# A nanobody interface with an Eggerthella regulator

The target was a metal-dependent transcriptional regulator from Eggerthella.

Target sequence: MTLSESREDYLENLLILETRSGGFVRQVDMASRMGFSKASISKAMSSLSAEGYVEFRPRGLVRLSNGGTQNR

Starting nanobody, numbered sequentially along the chain: QVQLQESGGGLVQAGGSLRLSCAASGRTSSIYLMGWFRQAPGKEREFVAAIRWSSGKTYDADSVKGRFAISRDNAKNTVYLQMNSLKPEDTAVYYCAALVLERSGSRPLFSRYWGQGTQVTVSS

The predicted pose of the binder on its target:
């Protein structure tokens, strides 16, 4: 079993989960989906947030930085 | 500003095949990822497949793995979803989606774009 910690994989899984959840994603759900520890997810989310790719909300909720949603 | 135009939906018998297309137009230079979601009546929208624009890496939902294949044509800013071995459970409106990485100064922002959807109906 090969584990990937590439930053882009985290971003893509965030998109997948945010569409299911209607917005913000629990880090525990990221951990479950990707098969990583909660600590690994938390470290990655913190790193991506420091670079502006990820936004945090209370209770550990995260999402991709939001430039908006557009139809057409 | 990006517009997405789906095509290729229709009615097909179980076991058959369809190919969906989604063309992106407008300010397409910063597309990060394109893909497909679907929504059946009475169900929530679910992820189907996506392709990372820079690398061509693909992601598939378990429910379609081995049956659907996403691909792209970079010159046309178009993604395709080849759907094989179709089942009645695949009946849904299929939506093209794009994630565009924009920057305001050094600040990255992801803008989400959706098409209007194309109906796929699989009869038994």
């Amino acid at each position: 079993m090969t584990l990937s910690e590439s930053r882009e994989d985290y971003l893509e899984n965030l998109l997948i989960l945010e569409t299911r959840s209607g917005g913000f994603v629990r880090q525990v759900d990221m951990a479950s989906r990707m098969g990583f520890s909660k600590a690994s997810i938390s470290k990655a989310m913190s790193s991506l947030s420091a670079e502006g790719y990820v936004e945090f909300r209370p209770r550990g909720l995260v999402r991709l930085s939001n430039g908006g949603t557009q139809n057409r | 500003q990006v517009q997405l135009q789906e095509s290729g939906g229709g009615l097909v018998q179980a076991g058959g095949s369809l190919r969906l297309s989604c063309a992106a137009s407008g300010r397409t230079s910063s597309i990060y990822l394109m893909g497909w979601f679907r929504q059946a009546p009475g169900k929530e929208r679910e992820f189907v497949a996506a392709i990372r624009w820079s690398s061509g890496k693909t992601y598939d939902a378990d429910s379609v793995k081995g049956r659907f294949a996403i691909s792209r044509d970079n010159a046309k800013n178009t993604v395709y979803l080849q759907m094989n071995s179709l089942k009645p459970e695949d009946t849904a409106v299929y939506y093209c989606a794009a994630l565009v990485l924009e920057r305001s100064g050094s600040r990255p922002l992801f803008s989400r774009y959706w098409g209007q959807g194309t109906q796929v109906t699989v009869s038994s």

All structures and binding effects described here were computed, and none was measured.

## CDR3 and the target's C-terminal loop

Round 1 combined F110N and Y113T. The binder's Phe110 had rested on target Tyr53 and Leu64 and paired backbones with Ser65 and Gly67, while its Tyr113 lay against target Gln70. With both mutations in the binder, predicted affinity fell. The variant could not be placed reliably, so lost aromatic packing was only a plausible cause.

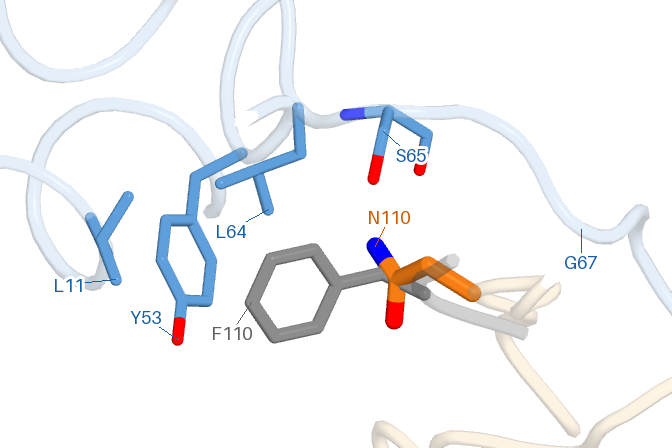
F110N laid onto the earlier pose, with the old side chain gray, the new one orange, and target residues including Tyr53 and Leu64 blue. Each close-up shows one of several predicted models, with close polar atoms joined by dashes; the text follows the consensus of the predictions, so the two can differ.

Round 2 tried L33Q and R112I. Binder Leu33 had touched target Glu12, and binder Arg112 had formed a salt bridge with target Glu18 and hydrogen bonds along the stretch from Leu64 to Gln70. The variant was predicted to be far less able to bind. No dependable pose emerged, although isoleucine plainly lacked the charge for that bridge.

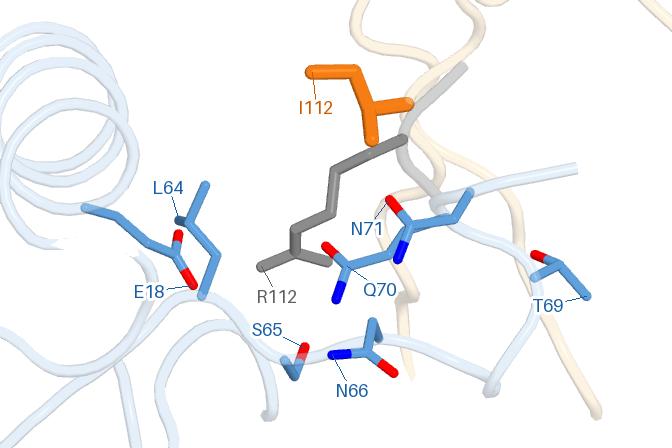
R112I beside target Glu18, Leu64, Ser65 and Asn66.

Round 3 paired Y59N with F110Y. Binder Tyr59 had hydrogen-bonded to target Asp9 and Glu12, and binder Phe110 sat on target Tyr53 and Leu64. Modelled affinity moved sharply upward, and this became the current lead. Asn59 kept the bond to Glu12, while Tyr110 retained the old ring's contacts and also reached target Leu11. The longer side chain may have filled the site better, but neither mutation was tested alone.

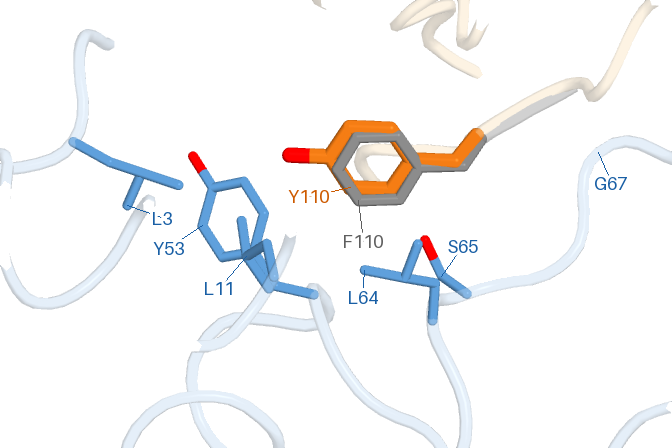
F110Y among target Leu11, Tyr53 and Leu64.

## The acidic side chains of the target helix

Round 4 introduced L33Y and R52K. Binder Leu33 lay on target Glu12, and Arg52 in CDR2 formed salt bridges with target Glu8, Asp9 and Glu12. When the pair went in, predicted affinity fell steeply. Tyr33 hydrogen-bonded to Glu12, but Lys52 bridged only Glu8 and Asp9. Lysine may have spanned the cluster less well than arginine's broad guanidinium, though the tyrosine could also have contributed.

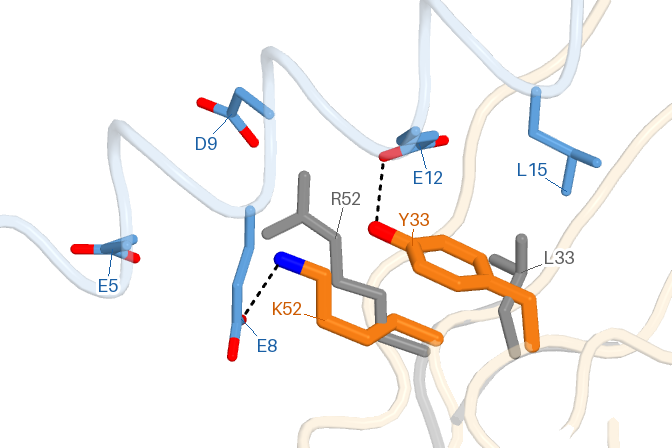
R52K and L33Y facing target Glu8, Asp9 and Glu12.

Round 5 made R103Y and R112K. Binder Arg103 had only grazed target Met1 and Tyr53, whereas Arg112 tied target Glu18 to the loop backbone. The variant was expected to bind much less well. Tyr103 found no lasting partner, and Lys112 kept the salt bridge but lost the loop hydrogen bonds, suggesting that charge alone was insufficient.

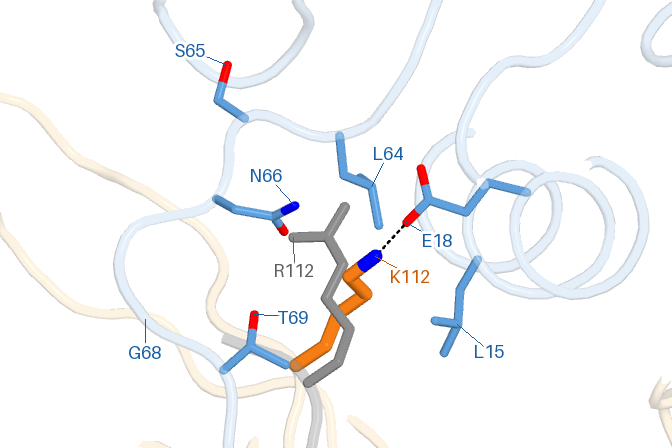
R112K near target Leu15, Glu18, Leu64 and Ser65.

Round 6 tested N59R and R112N, replacing the binder's Asn59, bonded to target Glu12, and its Arg112, bridged to target Glu18. Computed affinity moved far downward. Without a trustworthy pose, contacts could not explain the loss.

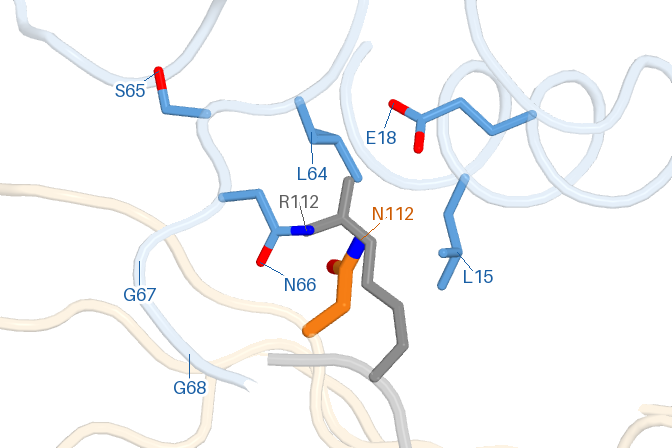
R112N with target Leu15, Glu18 and Leu64 to Gly68.

## The hydrophobic side chains of the helix and their neighbors

Round 7 made the single mutation Y32F in CDR1, where Tyr32 had leaned on target Glu8 and hydrogen-bonded to its backbone. With the hydroxyl removed, predicted affinity rose, and the variant became the current lead. Phe32 gave up the bond but packed against both Glu8 and target Leu11, so a wholly nonpolar ring probably suited this spot better.

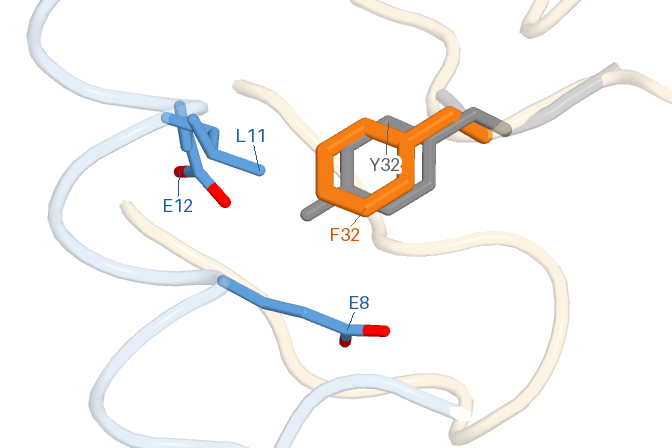
Y32F against target Glu8, Leu11 and Glu12.

Round 8 combined A50L and L99V. Binder Ala50 had scarcely reached target Glu12, and binder Leu99 had contacted target Leu15 and Leu64. The pair was predicted to leave the nanobody better able to bind, and both were carried forward. Leu50 met target Ile16, Val99 kept only Leu15, and binder Arg103 gained a hydrogen bond to target Tyr53. Redistributing hydrophobic bulk may have improved the fit, though the separate contributions were unresolved.

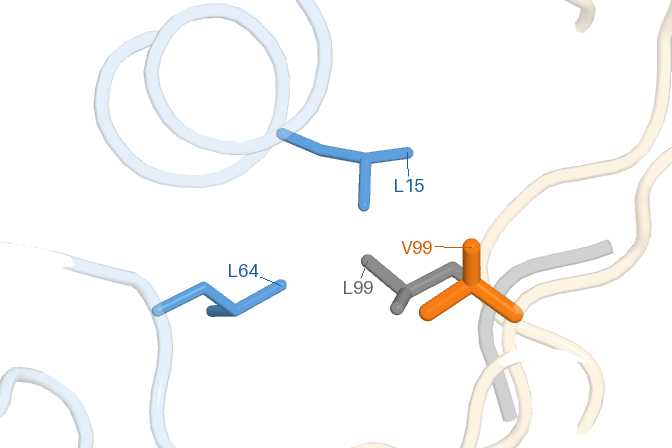
L99V beside target Leu15 and Leu64.

Round 9 brought F32L and R112Q. Binder Phe32 now covered target Glu8, Leu11 and Glu12, while Arg112 still held target Glu18 and the loop. Under these mutations, modelled affinity dropped sharply. Leu32 merely brushed Leu11, and Gln112 touched target Leu15 and hydrogen-bonded to Glu18 but released the loop. Both replacements were probably too short.

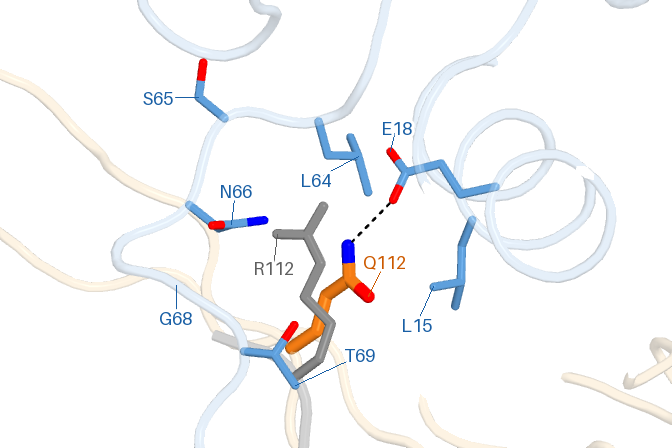
R112Q near target Leu15, Glu18 and Ser65.

## CDR2 on the helix and CDR3 on the loop

Round 10 tried R52W, replacing the binder arginine that bridged target Glu8, Asp9 and Glu12. With tryptophan there, predicted affinity fell a long way. Trp52 packed against Glu8 and Glu12 and hydrogen-bonded to the latter, while binder Phe32 lost contact with both. The indole apparently disturbed its neighbors as well as removing the charge.

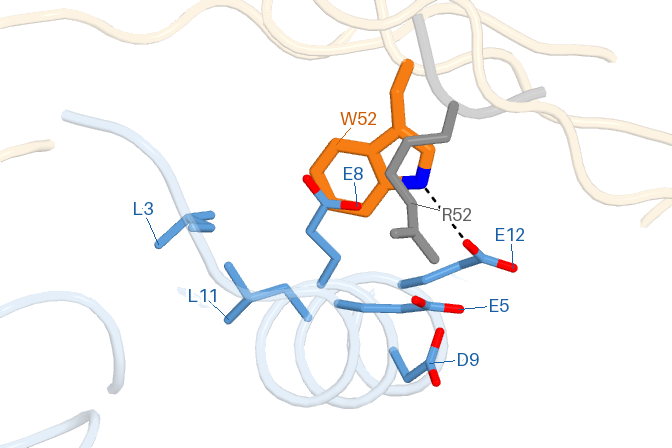
R52W facing target Glu8, Asp9 and Glu12.

Round 11 tested Y110H, where the binder's tyrosine lay across target Leu11, Tyr53 and Leu64. The variant was computed to be far less able to bind. His110 kept the backbone pairing and added hydrogen bonds to target Ser65, but no longer reached Leu11. New polar contacts seemed a poor exchange for covering this hydrophobic patch.

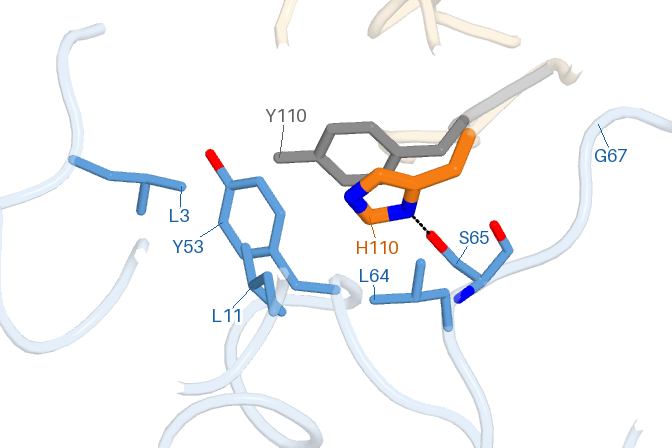
Y110H among target Leu11, Tyr53, Leu64 and Ser65.

Round 12 combined Y110S and R112W, changing the binder's ring on that patch and its bridge to target Glu18. Predicted affinity moved downward. Ser110 lost target Leu11 but hydrogen-bonded to nearby backbone, and Trp112 spread over target Leu15, Glu18, Thr19 and Leu64. That broad packing may explain why the loss was milder than with Y110H alone.

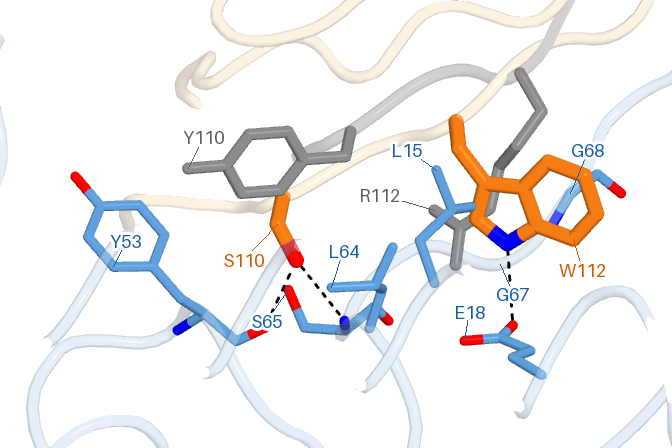
R112W and Y110S with target Leu15, Glu18, Tyr53 and Leu64.

Round 13 made K57R at a binder lysine that formed salt bridges with target Glu5 and Asp9. When arginine went in, predicted affinity roughly held, and the current lead kept Lys57. Arg57 made the same bridges, suggesting that either cation served.

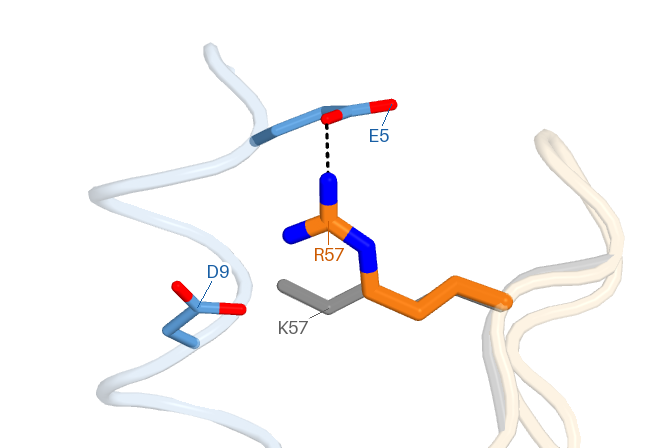
K57R beside target Glu5 and Asp9.

## The surface around target Leu11, Glu12 and Leu15

Round 14 paired F32Y with Y110H, altering two binder rings that both touched target Leu11. The variant was expected to bind far less well. The pose shifted, with Tyr32 still on target Glu8 and Leu11 but His110 displaced to target Asn66 and Gly67. Leaving the hydrophobic patch probably hurt, and each residue had already been the less favored choice in a separate comparison.

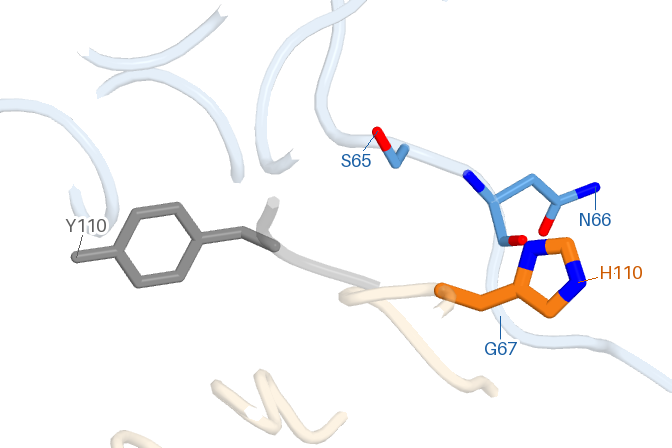
Y110H by target Ser65, Asn66 and Gly67, with the old binder laid onto the new pose.

Round 15 introduced F32R, where the binder's ring had covered target Glu8, Leu11 and Glu12. Modelled affinity moved steeply downward. Arg32 formed a salt bridge with Glu8, but the ring's packing vanished and binder Arg52 lost its own bridge to that residue. The added charge seemed to compete for a partner already taken.

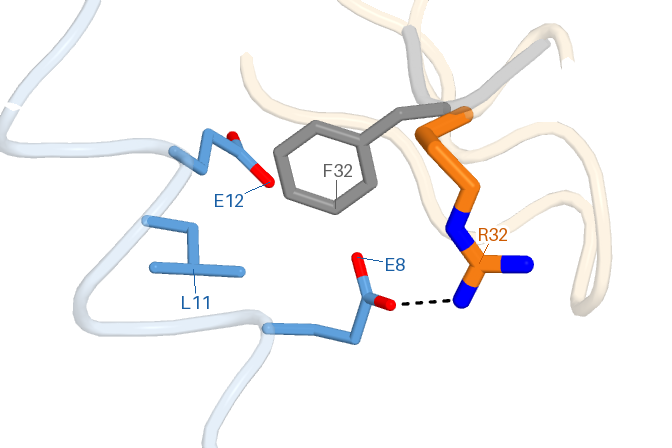
F32R against target Glu8, Leu11 and Glu12.

Round 16 tried P108M and R112N. Binder Pro108 had rested on target Gly52 and Tyr53, its backbone bonded to Ser65, while Arg112 linked target Glu18 and the loop. With both mutations, predicted affinity fell heavily. Met108 kept the packing without the bond, and Asn112 only skimmed target Leu15 and Thr69. Losing the arginine's network was a likely cause, though not an isolated one.

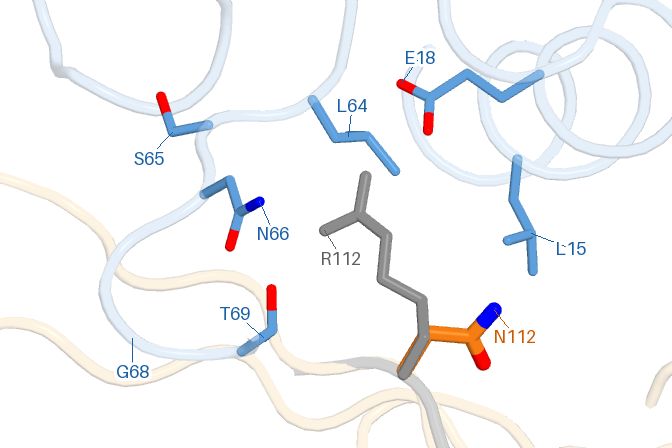
R112N near target Leu15, Glu18 and Thr69.

Round 17 tested R52N at the binder arginine facing target Glu8, Asp9 and Glu12. The variant was predicted to be less able to bind. Asn52 made only a hydrogen bond to Glu8, and binder Asn59 let go of Glu12. The missing charge probably accounted for this, with a small amide perhaps less disruptive than tryptophan.

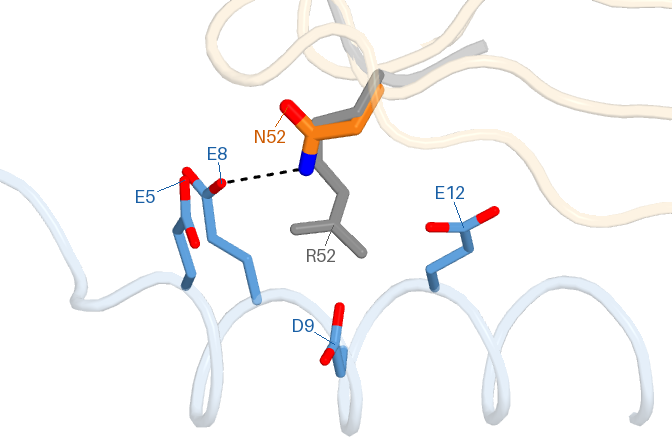
R52N facing target Glu5, Glu8, Asp9 and Glu12.

Round 18 combined L33Y and Y113Q. Binder Leu33 had packed against target Glu12 and Leu15, and binder Tyr113 against target Gln70. Under this pair, computed affinity dropped greatly. Both replacements kept those contacts, and Tyr33 added hydrogen bonds to Glu12 and the target's Glu8 backbone. The contacts explained little, although binder Phe32 losing Glu12 hinted at crowding.

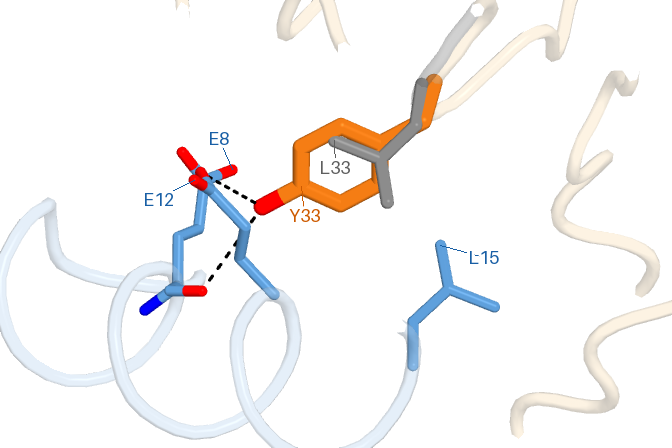
L33Y beside target Glu8, Glu12 and Leu15.

## The whole interface

The best design was the one from round 8, carrying Y32F, A50L, Y59N, L99V and F110Y. It was predicted to bind far better than the starting nanobody, with a confidently modelled interface.

Final sequence: QVQLQESGGGLVQAGGSLRLSCAASGRTSSIFLMGWFRQAPGKEREFVALIRWSSGKTNDADSVKGRFAISRDNAKNTVYLQMNSLKPEDTAVYYCAAVVLERSGSRPLYSRYWGQGTQVTVSS

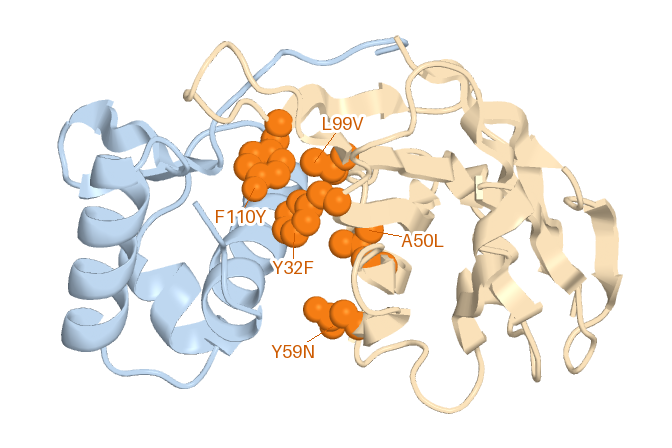
The final complex, with the target pale blue, the binder pale orange and side chains that differ from the start as orange spheres.

Along the target helix, the predictions favored arginine at binder position 52 against Glu8, Asp9 and Glu12, and lysine or arginine at 57 against Glu5 and Asp9. Beside those charges they favored nonpolar packing, above all binder Phe32 on target Leu11. Binder Leu33 and Val99 on target Leu15, and Leu50 on target Ile16, fitted that pattern, though they were tested only in pairs.

In CDR3, the predictions favored a large aromatic at 110, with tyrosine spanning target Leu11, Tyr53 and Leu64, and arginine at 112 joining target Glu18 to the loop backbone. Every variant lacking Arg112 fared worse, although each carried a second mutation. The changes to avoid, on these predictions, were replacing Arg52 or Arg112, shrinking the ring at 110, putting a polar or charged group at 32, and probably placing tyrosine at 33, even when a new hydrogen bond or salt bridge came with the change.